Student: What is the target, and where does the binder sit?

Tutor: It is dephospho-CoA kinase from Treponema, which catalyses the last step of coenzyme A synthesis. The binder, a nanobody, is modelled against several helices and a neighboring strand. All structures and outcomes here are predictions, untested by experiment.

Student: The target sequence is: MILCVTGPMAAGKNAVCRILEERGFIALDADRQVHGAIEKAAPEIIKTFSKEANAQNITLTDKNERINRRELGRLLFTSKDLLAKQERIVYPVIIEETKRFIQKQQEQKKEADIILNATVLYKTPELLRLCKYIIYVDAPKITRIVRALKRDRMPLRQILSRFATQKGLFSEYKKTGVPIIKITNAGSEKKLKSAIKSLSILQ

The starting nanobody, numbered sequentially along its chain, is: QVQLQESGGGLVQAGGSLRLSCAVSGISVSFASMYWYRQAPGKQRELVAIIALFGTLIYADSAKGRFTISRDNTKNTVYLQMDNLKPEDTAVYYCNAHSDYRDYWGQGTQVTVSS

Here is the predicted structure of the unmutated complex.
Amino acid sequence: MILCVTGPMAAGKNAVCRILEERGFIALDADRQVHGAIEKAAPEIIKTFSKEANAQNITLTDKNERINRRELGRLLFTSKDLLAKQERIVYPVIIEETKRFIQKQQEQKKEADIILNATVLYKTPELLRLCKYIIYVDAPKITRIVRALKRDRMPLRQILSRFATQKGLFSEYKKTGVPIIKITNAGSEKKLKSAIKSLSILQ
Amino acid sequence: QVQLQESGGGLVQAGGSLRLSCAVSGISVSFASMYWYRQAPGKQRELVAIIALFGTLIYADSAKGRFTISRDNTKNTVYLQMDNLKPEDTAVYYCNAHSDYRDYWGQGTQVTVSS
């Protein structure tokens, strides 16, 4: 069974994934993997954006001819059209490589149990359609702020910016029509473990 | 550049033990899914053990109770402790890492278990 595990920043997606791993699921952290997809797509990114980058005096590569993600981010921040172009380049790579990961697990075990751990999997409908359920991990806003400040040592300005960009995240997943199981991670890890163990889909 | 280098293979009598090491450079073992595979002559490569992304240890049925996968994040190294070895464990053992949407492979280390 393939699950999408998702939720806003500091809600505890990784804790849910760890508990599911203990039940035999194998996780792919798509948010963490995106840098590898950018590196694989570097020739097409350079080809597509060199003119615009030059016009803004942005150097897309570092001294090792790898994509400078900070400079690419600066370029893409200026235009929704440039961001859409980059998504059209990068998402096909993400889709292909995620399917290869799934195939690898299925070759080792028939009906492998897999987690796609991602904030924005709804942007790749082809991958989301492979998922039987969405596990939406949430927590009260104050709880998430405290976790981001103390646990992740994130500056408050950055936290508020991330919260603004994640507004409506649940609504985007509701639009997909894939069944959603909402889990509130407001308490202890022990309570979270019990809530996950009681899920009917895992019985 | 990412490199995986296995070591610790060799010839051992049945019932003996070996400890395989996989030294990793270019990525962190704490941020990757780490695997041990083996391949006997004329057979397909098969899974032996996994350290899953969040640290859960998973073993193939043939390895349960005899083999232990572990990692040392400070040395960026993954280990496979193999106890009570059997002739059927004779194979080339491969370290594999999944990170950044890539699978990285070592060159393998030979384990030979004599009766």
């Amino acid at each position: 069974m393939i699950l999408c595990v998702t939720g806003p920043m500091a809600a505890g997606k990784n804790a849910v994934c760890r508990i599911l791993e203990e039940r035999g699921f194998i996780a792919l952290d798509a948010d963490r993997q995106v840098h590898g997809a950018i590196e694989k797509a570097a020739p097409e990114i350079i080809k597509t954006f060199s003119k615009e980058a030059n016009a803004q005096n942005i150097t897309l590569t570092d001294k090792n001819e790898r994509i400078n993600r900070r400079e690419l981010g600066r370029l893409l921040f200026t235009s929704k059209d440039l961001l859409a172009k980059q998504e059209r380049i990068v998402y096909p790579v993400i889709i292909e490589e995620t399917k290869r990961f799934i195939q690898k697990q299925q070759e080792q075990k028939k009906e492998a149990d897999i987690i796609l751990n991602a904030t924005v999997l709804y942007k790749t409908p082809e991958l989301l359609r492979l998922c039987k359920y969405i596990i939406y991990v949430d927590a009260p806003k104050i709880t998430r702020i405290v976790r981001a400040l103390k646990r992740d040592r994130m500056p408050l300005r950055q936290i508020l910016s991330r919260f603004a960009t994640q507004k409506g995240l649940f609504s985007e997943y509701k639009k997909t029509g894939v069944p959603i199981i909402k889990i509130t991670n407001a308490g202890s890890e022990k309570k979270l473990k019990s809530a996950i163990k009681s899920l009917s889909i895992l019985q | 550049q990412v490199q995986l280098q296995e070591s610790g293979g060799g010839l051992v009598q049945a019932g003996g033990s070996l400890r395989l090491s996989c030294a990793v450079s270019g990525i962190s073992v704490s941020f990757a899914s780490m695997y041990w595979y083996r391949q006997a002559p004329g057979k397909q490569r098969e899974l032996v053990a996994i350290i899953a992304l969040f640290g859960t240890l998973i073993y193939a049925d043939s390895a349960k109770g005899r083999f232990t996968i572990s990692r040392d994040n400070t040395k960026n190294t993954v280990y496979l402790q193999m106890d009570n070895l059997k002739p059927e464990d004779t194979a080339v053992y491969y370290c594999n890492a999944h990170s950044d949407y890539r699978d990285y492979w070592g060159q393998g280390t030979q384990v030979t278990v004599s009766s």

Binder Ile58, in CDR2, only grazes target Ile26. Does Ile58Val make it stick better?

Tutor: No, predicted binding is worse, and the variant has no reliable pose. Valine is just one carbon smaller, and so faint a contact does not explain the loss. The starting design remains our template, the best design so far and the one we build on.

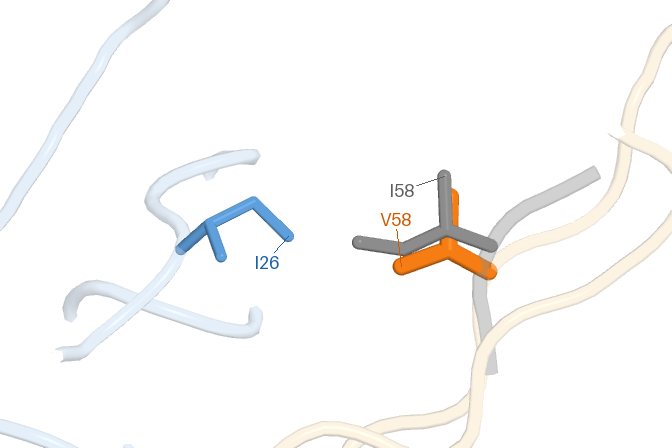
Ile58Val near target Ile26, with the old side chain gray, the new one orange and target residues blue. The close-ups each come from a single predicted structure, whose polar contacts are dashed; the text counts only contacts that most of the models share.

Student: Binder His98, in CDR3, rests against target Phe101. Weaker or stronger with His98Tyr?

Tutor: Stronger, by prediction. The tyrosine keeps that contact and reaches target Leu28, which binder Tyr101 lets go. Binder Tyr37 also gains a hydrogen bond to target Lys104. The larger ring probably covers this hydrophobic patch better. His98Tyr joins the template.

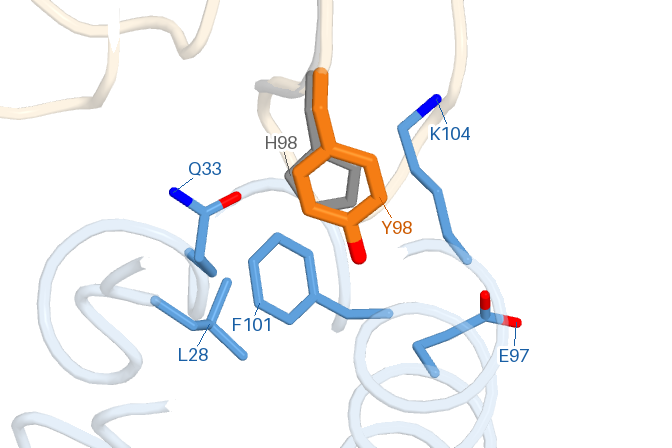
His98Tyr with target Leu28, Phe101 and Lys104.

Student: Binder Gly55 makes a backbone hydrogen bond to target Glu21. Is Gly55Asn tolerated without loss of affinity?

Tutor: No, predicted affinity falls sharply. The nanobody adopts a different pose, with the asparagine merely brushing target Val120, Lys123 and Thr165. The original fit may need a backbone shape that glycine adopts easily, or leave no room for a side chain.

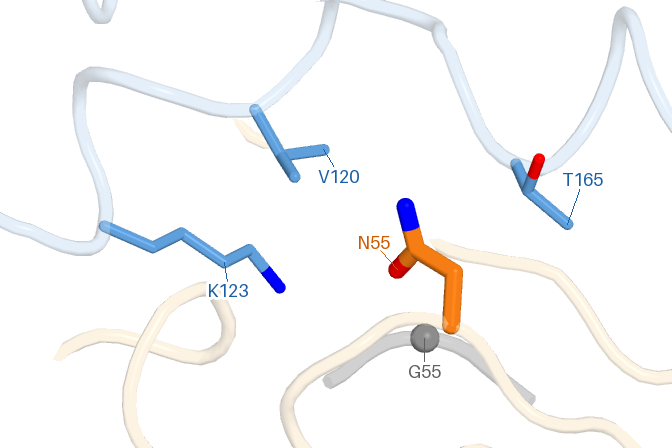
Gly55Asn with target Val120, Lys123 and Thr165.

Student: Binder Leu53 lies against target Ala27 and Asp29, with a backbone hydrogen bond to Glu21. Does Leu53Arg improve binding?

Tutor: No, modelled binding is far worse, and no dependable pose emerges. Nearby acidic residues might seem to invite arginine, but a salt bridge needs suitable geometry. This spot probably prefers leucine's compact, nonpolar shape.

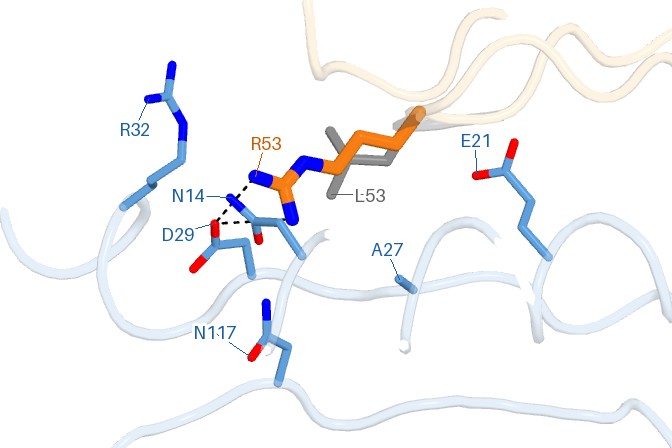
Leu53Arg with target Glu21, Ala27 and Asp29.

Student: Binder Phe54 nestles among target Asn14, Cys17, Arg18, Glu21 and Ala27, also with a backbone bond to Glu21. Weaker or stronger with Phe54Tyr?

Tutor: Much stronger in the predictions. Those contacts persist, and the tyrosine adds a hydrogen bond to target Asn117. Elsewhere, binder Tyr101 regains target Leu28 and loses Thr98. The likely benefit is a hydroxyl that finds a polar partner while the ring keeps its fit. The template now carries Phe54Tyr as well as His98Tyr.

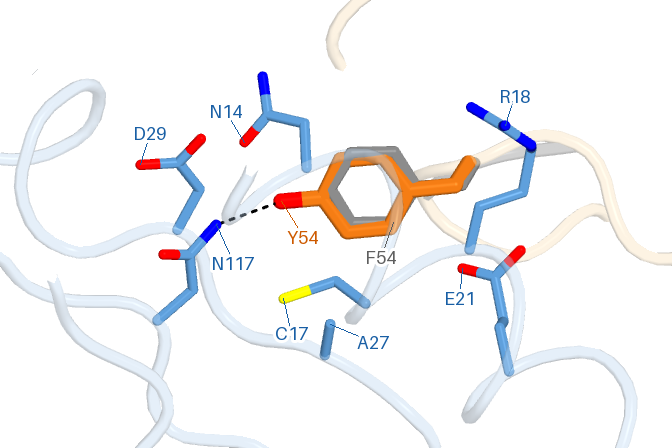
Phe54Tyr with target Asn14, Cys17, Arg18, Glu21, Ala27 and Asn117.

Student: Binder Tyr35 leans on target Lys104 and hydrogen-bonds to Gln105, while binder Leu53 still meets target Glu21, Ala27 and Asp29. Are Tyr35Leu and Leu53Lys tolerated together?

Tutor: No, much of the predicted affinity is lost, and the binder cannot be placed reliably. A second positive residue failing at position 53 fits a preference for leucine, but the two substitutions cannot be separated here.

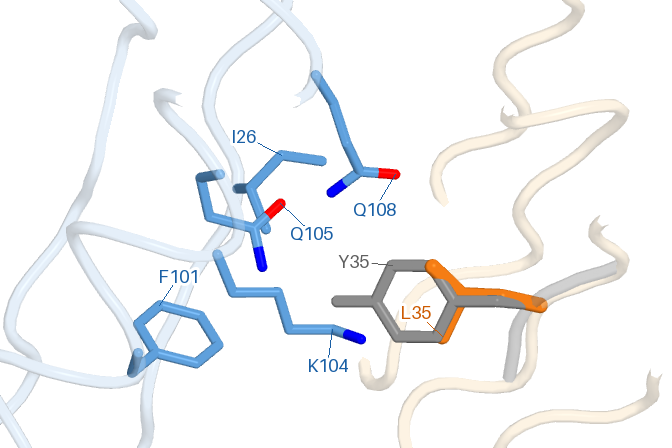
Tyr35Leu with target Phe101, Lys104 and Gln105.

Student: Binder Tyr101 contacts target Leu28, Gln33, Ala37, Ile94 and Glu97, with backbone bonds to Gln33 and Lys40. Does Tyr101Asn make it stick better?

Tutor: No, computed binding is far worse, with no convincing pose. A small amide probably cannot replace a broad ring that bridges two helices and the strand.

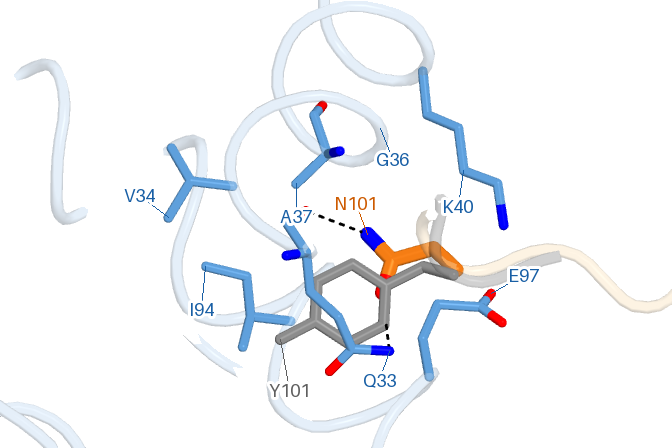
Tyr101Asn with target Gln33, Ala37, Ile94 and Glu97.

Student: Back at binder Gly55, with its backbone bond to target Glu21, is Gly55Phe weaker or stronger?

Tutor: Far weaker, as modelled. The binder relocates, setting the phenylalanine against target Ile38, Leu72, Gly73 and Leu76. The ring probably does not fit the original arrangement, and hydrophobic contacts elsewhere need not mean a better design.

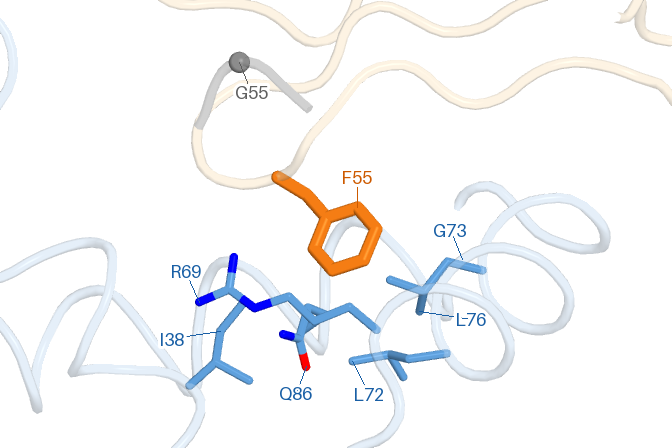
Gly55Phe with target Ile38, Leu72, Gly73 and Leu76.

Student: Binder Ser99 just brushes target Gln33, while binder Tyr101 fills the space around target Ala37 and Ile94. Does affinity survive Ser99Ala with Tyr101Arg?

Tutor: No, the expected loss is large, and the pose is uncertain. Arginine is big, but flexible and charged, so it may be a poor stand-in for the ring. Ser99Ala could also contribute.

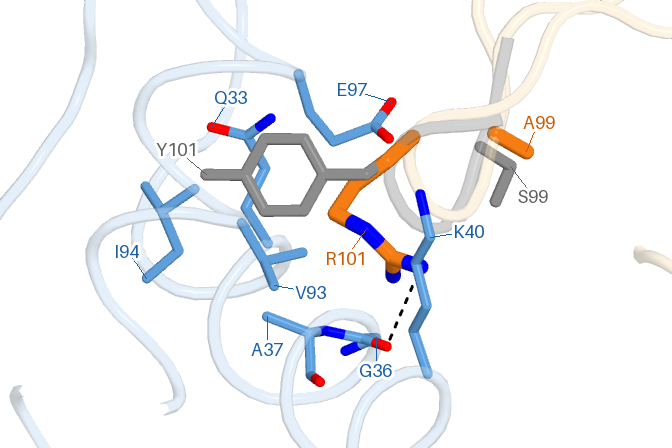
Tyr101Arg and Ser99Ala with target Gln33, Lys40, Ile94 and Glu97.

Student: Binder Ile58 hardly reaches target Ile26, whereas binder Tyr101 has that broad footing between the helices. Does Ile58Val with Tyr101Thr improve binding?

Tutor: No, predicted binding is far worse. The valine still grazes target Ile26. The threonine keeps the backbone bonds and touches target Gln33, Gly36 and Glu97, but misses Leu28, Ala37 and Ile94, while other contacts rearrange. Losing that hydrophobic packing is a plausible cause, though Ile58Val is also unfavorable alone in the starting design.

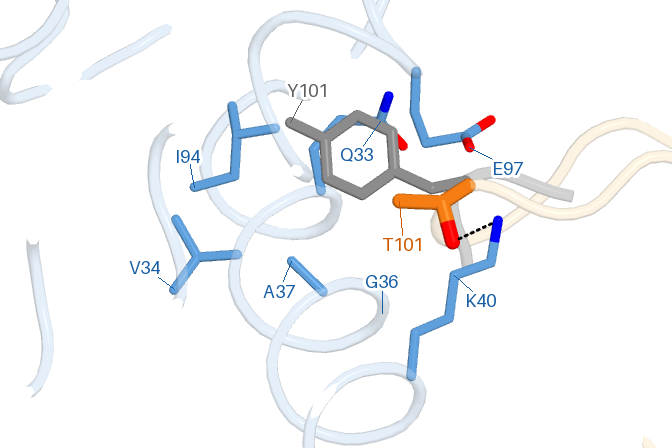
Tyr101Thr with target Gln33, Gly36, Lys40 and Glu97.

Student: Binder Tyr35 engages target Lys104 and Gln105. Weaker or stronger with Tyr35Lys?

Tutor: Neither, since predicted binding stays about the same. The lysine finds no lasting partner, and binder Tyr37 and Leu47 lose their packing against target Gln108. Gains elsewhere, including a hydrogen bond from binder Tyr101 to target Thr98, may compensate, or this edge may simply contribute little. The template keeps Tyr35.

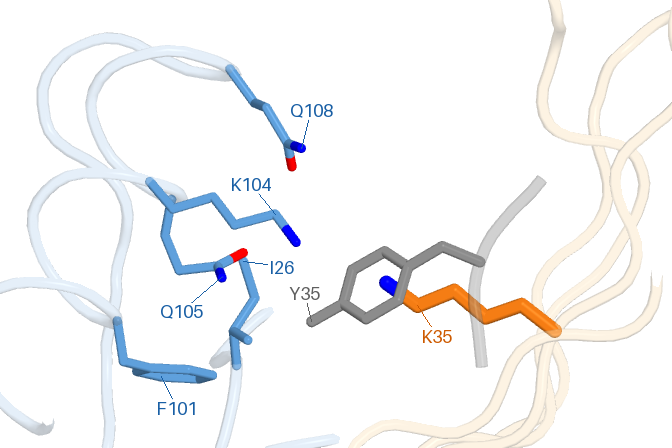
Tyr35Lys with target Lys104, Gln105 and Gln108.

Student: Is Gly55Leu tolerated, where the binder's glycine has its backbone bond to target Glu21?

Tutor: No, modelled affinity drops steeply, and no trustworthy pose appears. Polar, aromatic and aliphatic replacements all fare badly, which suggests a need for glycine's small size or backbone freedom.

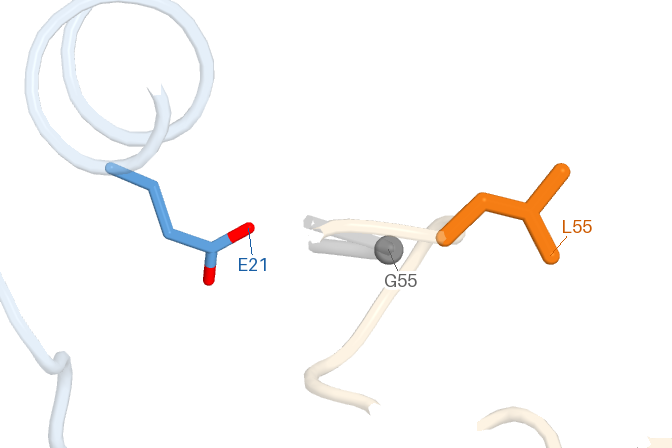
Gly55Leu with target Glu21.

Student: Binder Ala52 and Thr56 both press against target Glu21, and the threonine hydrogen-bonds to it through backbone and side chain. Do Ala52Gly and Thr56Gly together make the binder stick better?

Tutor: Yes, predicted binding improves. Binder Gly52 only skims target Glu21 and Ile26, and binder Gly56 keeps just the backbone bond. Binder Tyr101 gains a hydrogen bond to target Thr98, while binder Leu53 loses target Ala27. These contacts do not readily explain the gain. Perhaps the loop settles around the glutamate with less strain. Both substitutions enter the template, and neither can be credited alone.

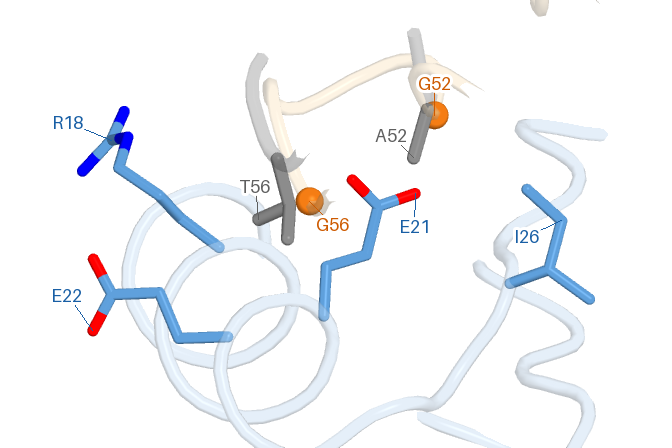
Thr56Gly and Ala52Gly with target Arg18, Glu21, Glu22 and Ile26.

Student: Binder Tyr98 now sits against target Leu28, Phe101 and Lys104. Weaker or stronger with Tyr98Trp?

Tutor: Neither, with computed binding roughly unchanged. Tryptophan keeps target Phe101 and Lys104 and exchanges Leu28 for Arg100, apparently an even trade. The template keeps its tyrosine.

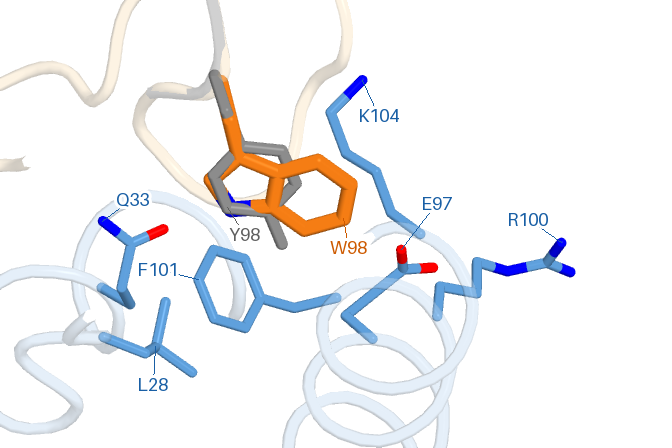
Tyr98Trp with target Leu28, Arg100, Phe101 and Lys104.

Student: Binder Tyr35 still meets target Lys104 and Gln105, and binder Tyr101 touches target Leu28, Gln33, Ala37, Ile94, Glu97 and Thr98. Are Tyr35Phe and Tyr101Glu tolerated together?

Tutor: No, predicted affinity is far lower, and the pose shifts. The phenylalanine has no stable contact. The glutamate forms salt bridges with target Lys40 and Arg100, but lies against the like-charged Glu97. Lost ring packing and repulsion probably outweigh those bridges, although Tyr35Phe may share the responsibility.

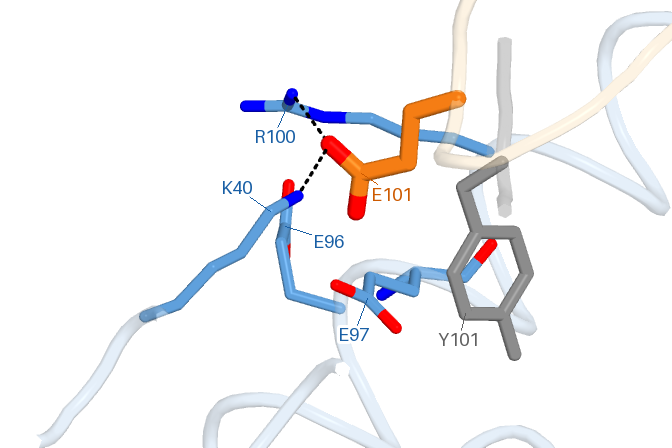
Tyr101Glu with target Lys40, Glu97 and Arg100.

Student: Which design is best overall?

Tutor: The template with Ala52Gly, Phe54Tyr, Thr56Gly and His98Tyr. It is predicted to bind far better than the start, with a confidently modelled interface.

Its sequence is: QVQLQESGGGLVQAGGSLRLSCAVSGISVSFASMYWYRQAPGKQRELVAIIGLYGGLIYADSAKGRFTISRDNTKNTVYLQMDNLKPEDTAVYYCNAYSDYRDYWGQGTQVTVSS

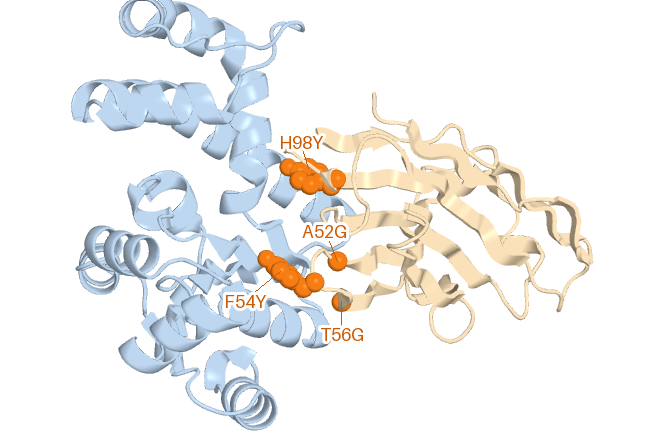
The whole final complex, with the target pale blue, the binder pale orange and side chains that differ from the start as orange spheres.

Student: What does this target want from a binder?

Tutor: The predictions favor aromatic anchors in two loops. In CDR2, binder Tyr54 packs around target Cys17 and Arg18 and, in the final model, hydrogen-bonds to Asn14, Asp29 and Asn117. In CDR3, tyrosine or tryptophan at binder position 98 covers target Phe101, while binder Tyr101 spans target Leu28, Ala37 and Ile94.

They also favor a glycine-rich CDR2 whose backbone holds target Glu21, keeping binder Leu53 and Gly55 and taking Gly52 and Gly56 as a pair. Binder position 35 looks less demanding, at least toward lysine. They argue against larger residues at binder position 55, positive charge at 53, valine at 58, and small or charged replacements for the ring at 101.